# Reading the interface between a minibinder and a GIY-YIG nuclease family protein

The starting design is a helical minibinder of 65 residues, modelled against a GIY-YIG nuclease family protein from Eggerthellaceae.

Target sequence: MLPPDEPPAFFVYVLACADGTLYTGYTNDVEQRVRTHNAGKGAKYTRGRTPVEVVAQARFATKHEAMSAEFRFKRLSRAAKDDLLARARTAGFAEALAALQTGPRDAEPADAGADPGEGASR

Starting binder: PKIDVEKFKEAFMKFSYKNPEKGERLYKYAEENGIDTNDGHDFIEELSEEQLELFYEEYLKVKAQ

Folding the sequences together gives this model.
Amino acid sequence: MLPPDEPPAFFVYVLACADGTLYTGYTNDVEQRVRTHNAGKGAKYTRGRTPVEVVAQARFATKHEAMSAEFRFKRLSRAAKDDLLARARTAGFAEALAALQTGPRDAEPADAGADPGEGASR
Amino acid sequence: PKIDVEKFKEAFMKFSYKNPEKGERLYKYAEENGIDTNDGHDFIEELSEEQLELFYEEYLKVKAQ
Repeated sequence: MLPPDEPPAFFVYVLACADGTLYTGYTNDVEQRVRTHNAGKGAKYTRGRTPVEVVAQARFATKHEAMSAEFRFKRLSRAAKDDLLARARTAGFAEALAALQTGPRDAEPADAGADPGEGASR
Repeated sequence: PKIDVEKFKEAFMKFSYKNPEKGERLYKYAEENGIDTNDGHDFIEELSEEQLELFYEEYLKVKAQ
């Protein structure tokens, strides 16, 4: 029986997909979300790339911190993601994410009124 | 013209990052309409065409404030 009053949990997680690609997501429950992905009911990207496996996850105190970390990690090049995940094996993923700078790389281009037709990242 | 779901998901994520209070209002709006948002912005992919249009219109209203 799970404790009824667990504190809110805010996770960023990274999946290795069956085709070798990575998927970055946010959830309140990583184990449940992974089961959803592997049942073919997760994000569109992963539905054709199951099974998926968690290769990193980090818990944050607030939703904003988690979503900020998700945003910053998701936009890294694949090479930069691999480098950060390698460092996470030693220092932990949350610490590796915290080491990302919050300077110009986090600044958005002027995108007020941006059309949903702009490109996407993983 | 159709809303590009993947691009809207990316735009909504960026908006919520830059505007946490307004982002939270949009998550609350989705929950008030019976949508489970525990997995962040991924719920956008599961919206019906009607829900997507209504949520996108709400996003535009909130963004303009």

On the binder's first helix, Met13, Lys14 and Tyr17 gather around target Phe71. On the second, Pro20 meets target His64, Glu24 pairs with target Lys63, and Tyr27 rests against target Lys63 and Met67. The following loop and third helix make a more polar patch: binder Asn38 and target Asn28 share a backbone hydrogen bond, while binder Asp39 and Asp42 both form salt bridges with target Arg33.

Every structure and outcome here comes from computational prediction, not from an assay. Each step makes two substitutions in the parent, meaning the best design so far.

## The Phe71 patch and the acids at Arg33

The first step changes binder Lys14 to Asn and Asp42 to Tyr, and is predicted to destabilize the complex. In the parent, Lys14 lies against target Phe71, and Asp42 both hydrogen-bonds to target Tyr23 and pairs with Arg33. The variant has no reliable placement, so its contacts are unknown, but a bulky, neutral tyrosine cannot replace that salt bridge.

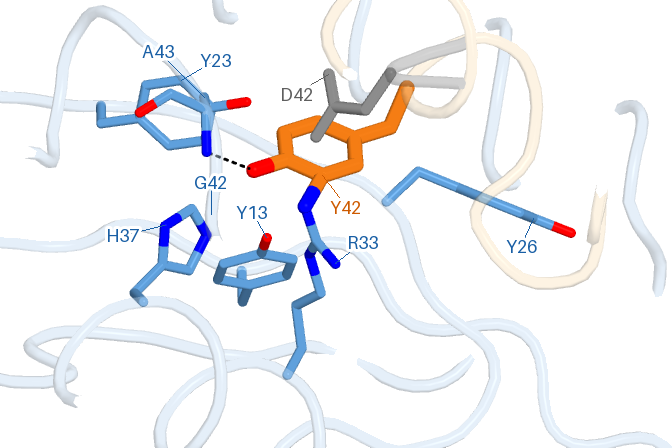
Binder Asp42 to Tyr, with the old side chain in gray, the new one in orange, and target residues including Tyr23 and Arg33 in blue. Here and below, any dashes link polar atoms that lie close in one sampled model; the description keeps to bonds found in a majority of the models.

Changing Met13 to Leu and Tyr17 to Met on the binder's first helix is also predicted to destabilize the complex. The original pair covers target Ser68, Phe71 and Lys74. The variant's position is uncertain; branched leucine may fit less well than flexible methionine, or the aromatic ring beside Phe71 may be missed.

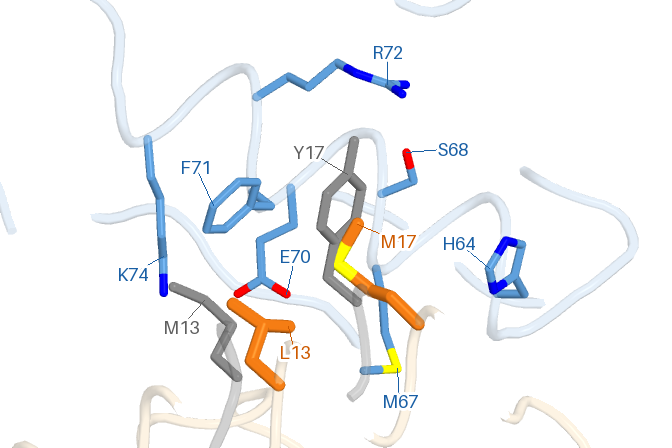
Binder Met13 to Leu and Tyr17 to Met, near target Ser68, Phe71 and Lys74.

Next come binder Lys14 to Tyr and Asp42 to Ile, which together are predicted to destabilize the complex. No dependable binding arrangement emerges. Isoleucine's side chain offers neither a charge for target Arg33 nor a hydrogen bond for Tyr23, a plausible cost, though the new tyrosine near target Phe71 could also contribute.

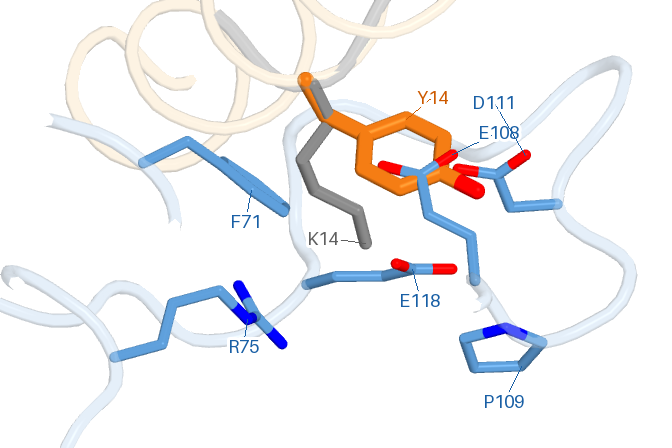
Binder Lys14 to Tyr, laid onto the parent's pose, near target Phe71 and Arg75.

With binder Lys7 to Gly and Glu10 to Lys, the prediction is again a destabilized complex. Neither first-helix residue has a steady partner in the parent, and the variant cannot be placed with confidence, so contacts do not explain the result. Glycine's tendency to loosen helices is one possibility.

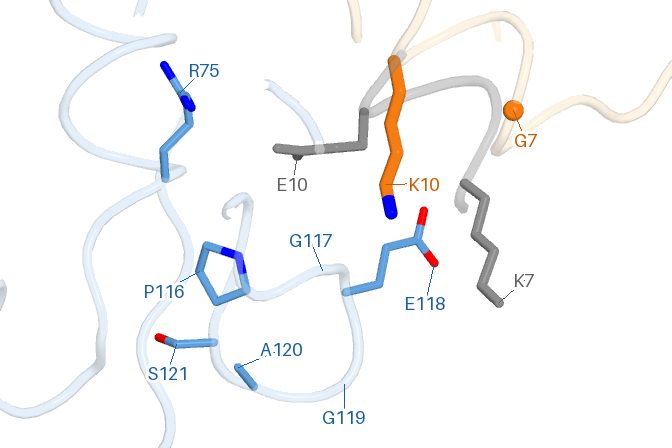
Binder Lys7 to Gly and Glu10 to Lys, with target Arg75 and the stretch from Pro116 to Ser121.

## The loop and its neighboring helices

Binder Met13 to Arg with Asn38 to Ser is predicted to leave stability about unchanged, and the starting design remains the parent. Arginine's long chain preserves the packing against target Phe71 and Lys74, although it brings a positive charge near that lysine. Serine keeps the loop's hydrogen bond to target Asn28, which is made by backbone atoms and so does not require asparagine.

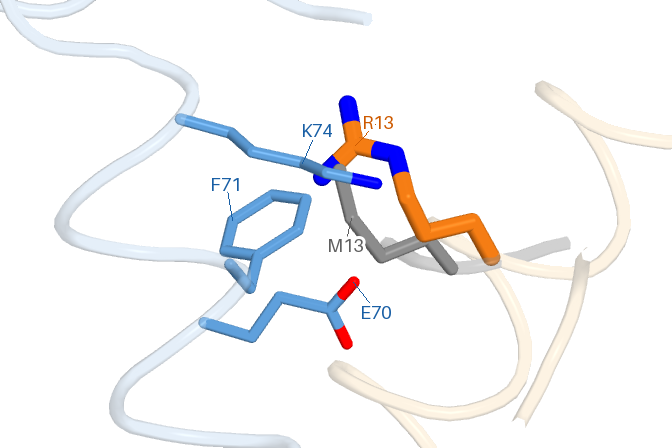
Binder Met13 to Arg, beside target Glu70, Phe71 and Lys74.

Taking binder Glu10 to His and Glu46 to Trp likewise has little predicted effect, and neither is kept. His10 only grazes target Ala120 and Ser121. On the third helix, Glu46 had brushed target Lys41 and Arg47; tryptophan settles against both and hydrogen-bonds to the backbone of Gly42. Added contacts need not mean added stability.

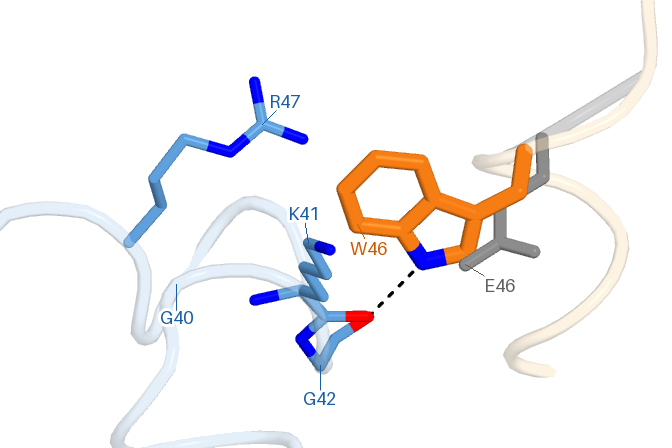
Binder Glu46 to Trp, near target Lys41, Gly42 and Arg47.

Changing binder Lys14 to Glu and Asp39 to Asn is predicted to stabilize the complex greatly. Glu14 still lies against target Phe71. Asn39 gives up the salt bridge to target Arg33, yet stays in contact with it and keeps the hydrogen bond to Thr27. The binder shifts, and its Tyr17 now reaches target Arg72 as well. Better seating may explain the gain, but neither substitution can be credited alone. Both pass into the new parent.

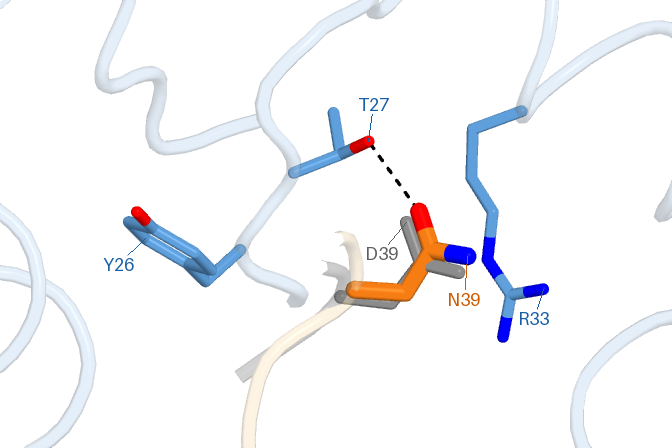
Binder Asp39 to Asn, with target Tyr26, Thr27 and Arg33.

In this parent, Tyr17 to His with Asp42 to Pro is predicted to destabilize the complex severely. Binder Tyr17 had touched target Ser68, Phe71 and Arg72, while Asp42 held target Tyr23 and Arg33. The variant finds no trustworthy pose. Proline removes the acid and may distort the third helix, although this pair cannot separate its effect from histidine's.

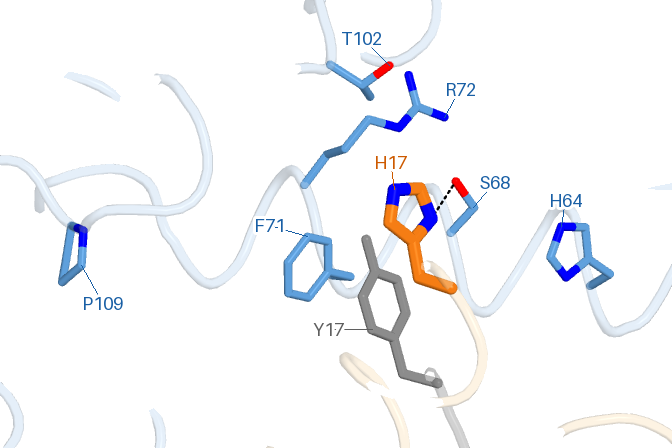
Binder Tyr17 to His, near target Ser68, Phe71 and Arg72.

Binder Glu6 to Met and Tyr17 to Arg also bring a large predicted destabilization. Glu6 only skims target Lys44 in the parent, so the more heavily engaged position 17 is the likelier cause. The new contacts are unresolved, but arginine would trade a ring for a positive charge near target Arg72.

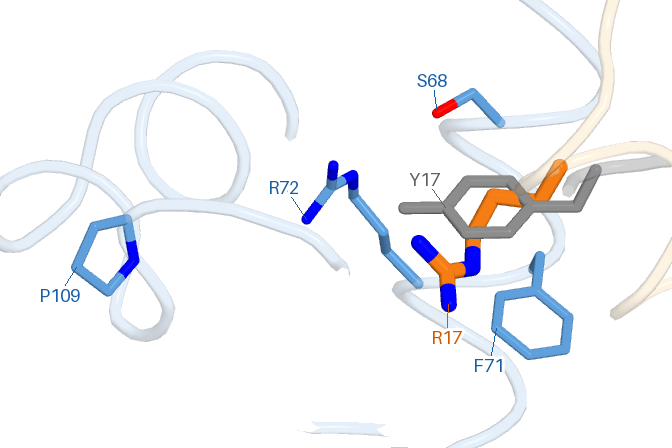
Binder Tyr17 to Arg, beside target Ser68, Phe71 and Arg72.

Within the binder's loop, Asn38 to Gln and Gly40 to Tyr are predicted to destabilize the complex sharply. In the parent, Asn38 bonds to the backbone of target Asn28, and Gly40 lightly touches target Tyr26 and Met67. The variant has no settled placement. A large ring may lack room here, or the loop may need glycine's backbone freedom.

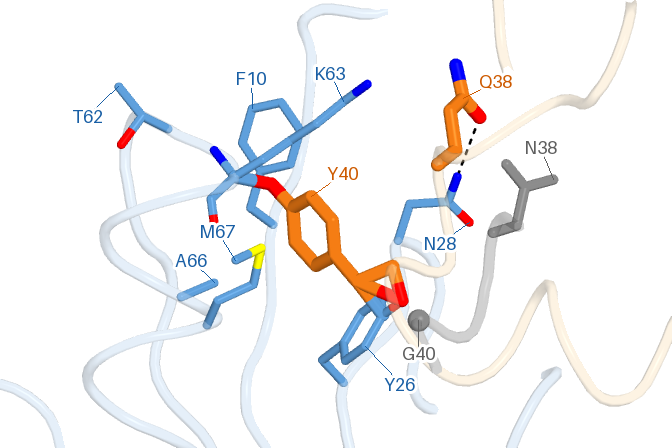
Binder Asn38 to Gln and Gly40 to Tyr, among target Tyr26, Asn28 and Met67.

The next step, binder Glu6 to Tyr with Asn39 to Ser, is predicted to destabilize the complex. Tyr6 makes fuller contact with target Lys44, but Ser39 loses the hydrogen bond to target Thr27 and only grazes Tyr26 and Arg33, perhaps because it is too short. Elsewhere, binder Glu46 gains a salt bridge to target Arg33, while binder Glu24 loses its own to target Lys63.

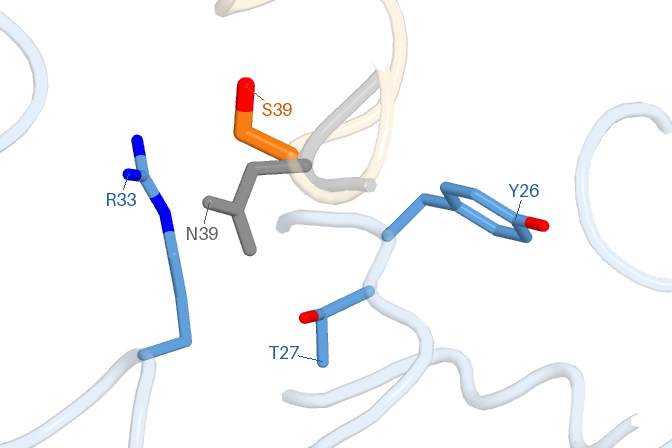
Binder Asn39 to Ser, with target Tyr26, Thr27 and Arg33.

Pairing binder Glu10 to Lys with Asp42 to Asn is predicted to destabilize the complex greatly. Glu10 has only a glancing contact with target Ser121, and the variant cannot be positioned reliably. Asparagine resembles aspartate in shape but cannot form the salt bridge to target Arg33. That suggests charge matters at position 42, though the charge reversal at position 10 may share the blame.

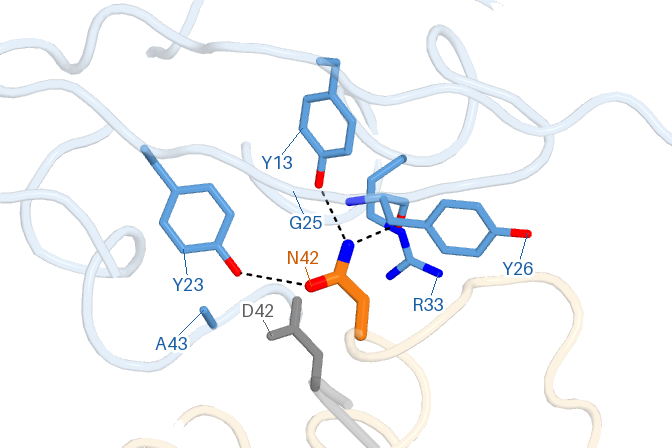
Binder Asp42 to Asn, near target Tyr23 and Arg33.

## The first two helices and their target partners

Binder Glu10 to Ala and Tyr29 to Phe are predicted to destabilize the complex strongly. Alanine gives up the faint contact with target Ser121, position 29 on the second helix has no steady target partner before or after, and binder Glu46 even gains a salt bridge to target Arg33. These contacts do not account for so large a loss.

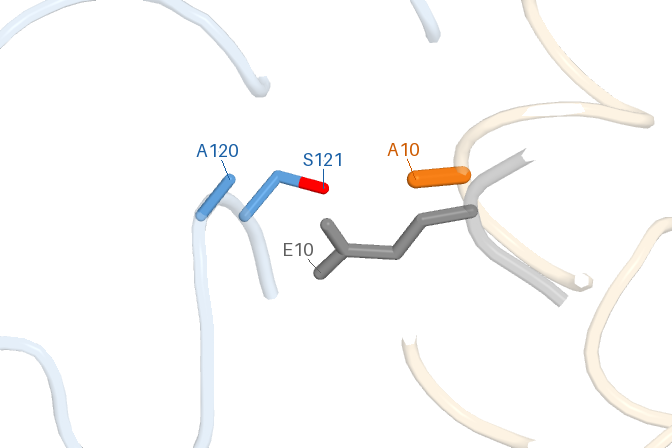
Binder Glu10 to Ala, near target Ala120 and Ser121.

Binder Tyr17 to Arg returns, now with Glu31 to Asp, and is predicted to destabilize the complex severely. Glu31, on the second helix, merely brushes target Lys63 in the parent. Both Arg17 variants lack a credible pose despite different companion substitutions, which strengthens the inference that arginine is poorly suited to the surface around target Phe71 and Arg72.

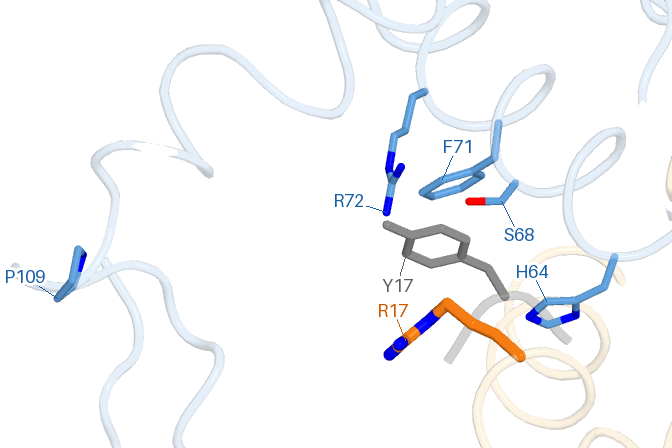
Binder Tyr17 to Arg, with target His64, Ser68, Phe71 and Arg72.

Changing binder Ser16 to Tyr and Tyr17 to His is predicted to stabilize the complex greatly. Serine had no steady partner, whereas Tyr16 rests on target Met67, whose sulfur-containing side chain suits an aromatic neighbor. His17 retains the contacts with target Ser68, Phe71 and Arg72 using a smaller ring. Binder Glu24 now packs against target Lys63, and binder His41 gains target Met67 while losing its hydrogen bond to Lys74.

Broader packing around Met67 plausibly outweighs that loss and a new approach of binder Lys9 to the like-charged target Lys74. The result also suggests that proline was the main problem in the earlier His17 variant. Tyr16 and His17 both enter the new parent.

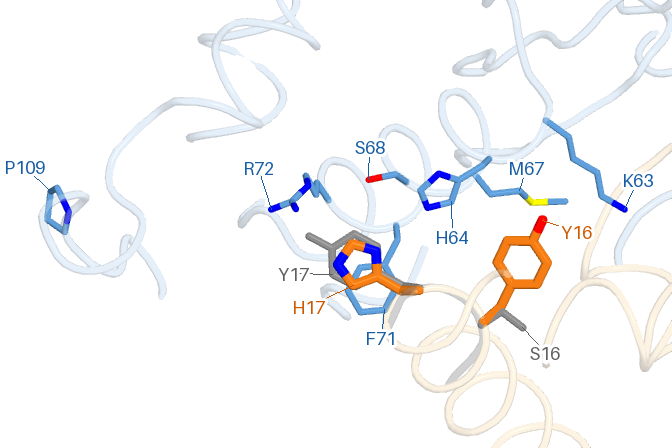
Binder Ser16 to Tyr and Tyr17 to His, along target Met67, Ser68, Phe71 and Arg72.

From there, binder Tyr16 to Arg with Glu45 to Asp is predicted to destabilize the complex sharply. The variant's placement is unclear. Arginine removes the ring that lay on target Met67, and on the third helix the shorter aspartate may not reach the backbone of target Lys44, to which Glu45 hydrogen-bonds.

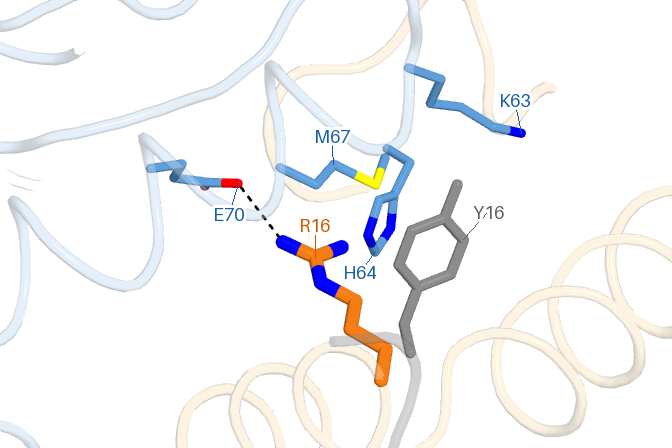
Binder Tyr16 to Arg, near target Lys63, Met67 and Glu70.

## Around target Asn28 and His64

Binder Glu10 to Ser and Asn38 to Trp produce a large predicted destabilization. In the current parent, Glu10 hydrogen-bonds to target Ser121, a contact that serine loses. Trp38 only skims the target, without the backbone bond to Asn28, and neighboring binder Asn39 loses its bond to target Thr27. The bulky ring seems to unseat the loop.

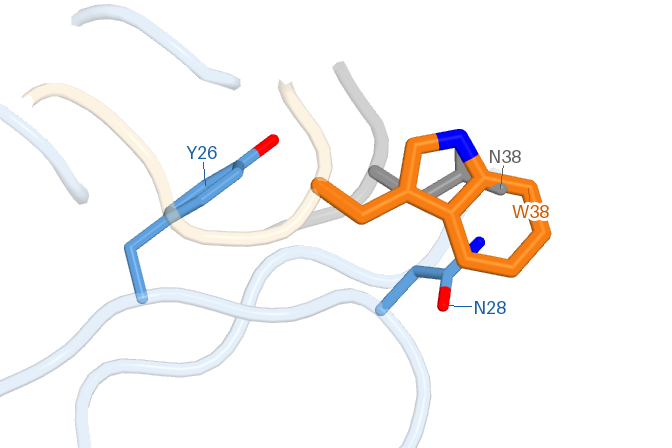
Binder Asn38 to Trp, beside target Tyr26 and Asn28.

Taking binder Met13 to Thr and Asn38 to Leu is predicted to destabilize the complex greatly. Leu38 preserves both the backbone bond and the packing with target Asn28. Thr13 still touches target Phe71 but no longer Lys74, and binder His17 loses target Ser68. The visible losses lie on the first helix, hinting that threonine is too short, although a cost from leucine cannot be excluded.

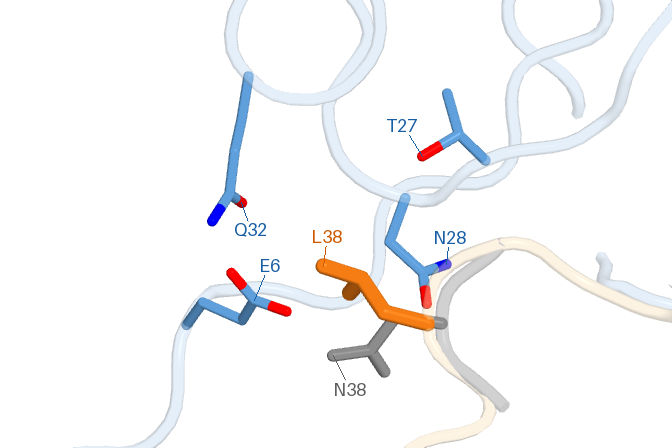
Binder Asn38 to Leu, near target Thr27, Asn28 and Gln32.

Binder His17 to Leu with Pro20 to Gln is predicted to destabilize the complex. Leu17 keeps target Ser68 and Phe71, loses Arg72, and adds Met67 and His64, the latter with a backbone hydrogen bond. Gln20 touches target His64 as proline did. Target Lys63 gains packing from binder Tyr16 but loses it from Glu24 and Tyr27, and binder Lys9 no longer sits near target Lys74. The second helix may sit less well, and the parent is retained.

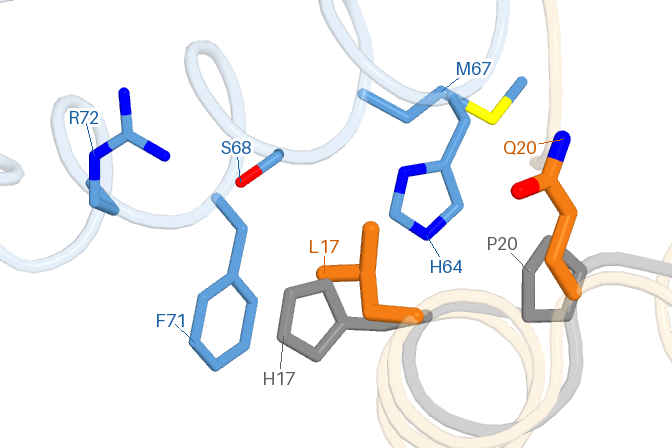
Binder His17 to Leu and Pro20 to Gln, with target His64, Met67, Ser68, Phe71 and Arg72.

## What the target wants from a binder

The best design carries Lys14 to Glu, Ser16 to Tyr, Tyr17 to His and Asp39 to Asn. Together they are predicted to stabilize the complex greatly relative to the start, with a confidently modelled interface.

Final binder: PKIDVEKFKEAFMEFYHKNPEKGERLYKYAEENGIDTNNGHDFIEELSEEQLELFYEEYLKVKAQ

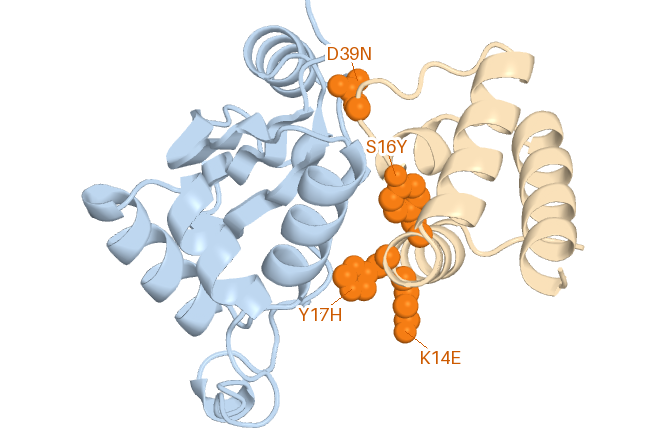
The whole final complex, with the target in pale blue, the binder in pale orange, and side chains that differ from the start as orange spheres.

Along the target helix from Lys63 to Lys74, the predictions favor broad packing: a long, unbranched side chain at binder position 13, Glu14 against target Phe71, and rings at binder positions 16 and 17 to cover target Met67 and Phe71. Binder Pro20, Glu24, Tyr27 and His41 complete this face.

At the polar patch, they favor a compact residue at binder position 38 that preserves the backbone bond to target Asn28, asparagine at 39 for target Thr27, glycine at 40, and aspartate at 42 for target Tyr23 and Arg33. Binder Glu10 and Glu45 add hydrogen bonds to target Ser121 and Lys44.

The predictions disfavor arginine at binder positions 16 and 17, bulky rings at 38 and 40, shorter side chains at 13, 39 and 45, and every tested replacement of Asp42. Because all substitutions came in pairs, each of these preferences remains an inference.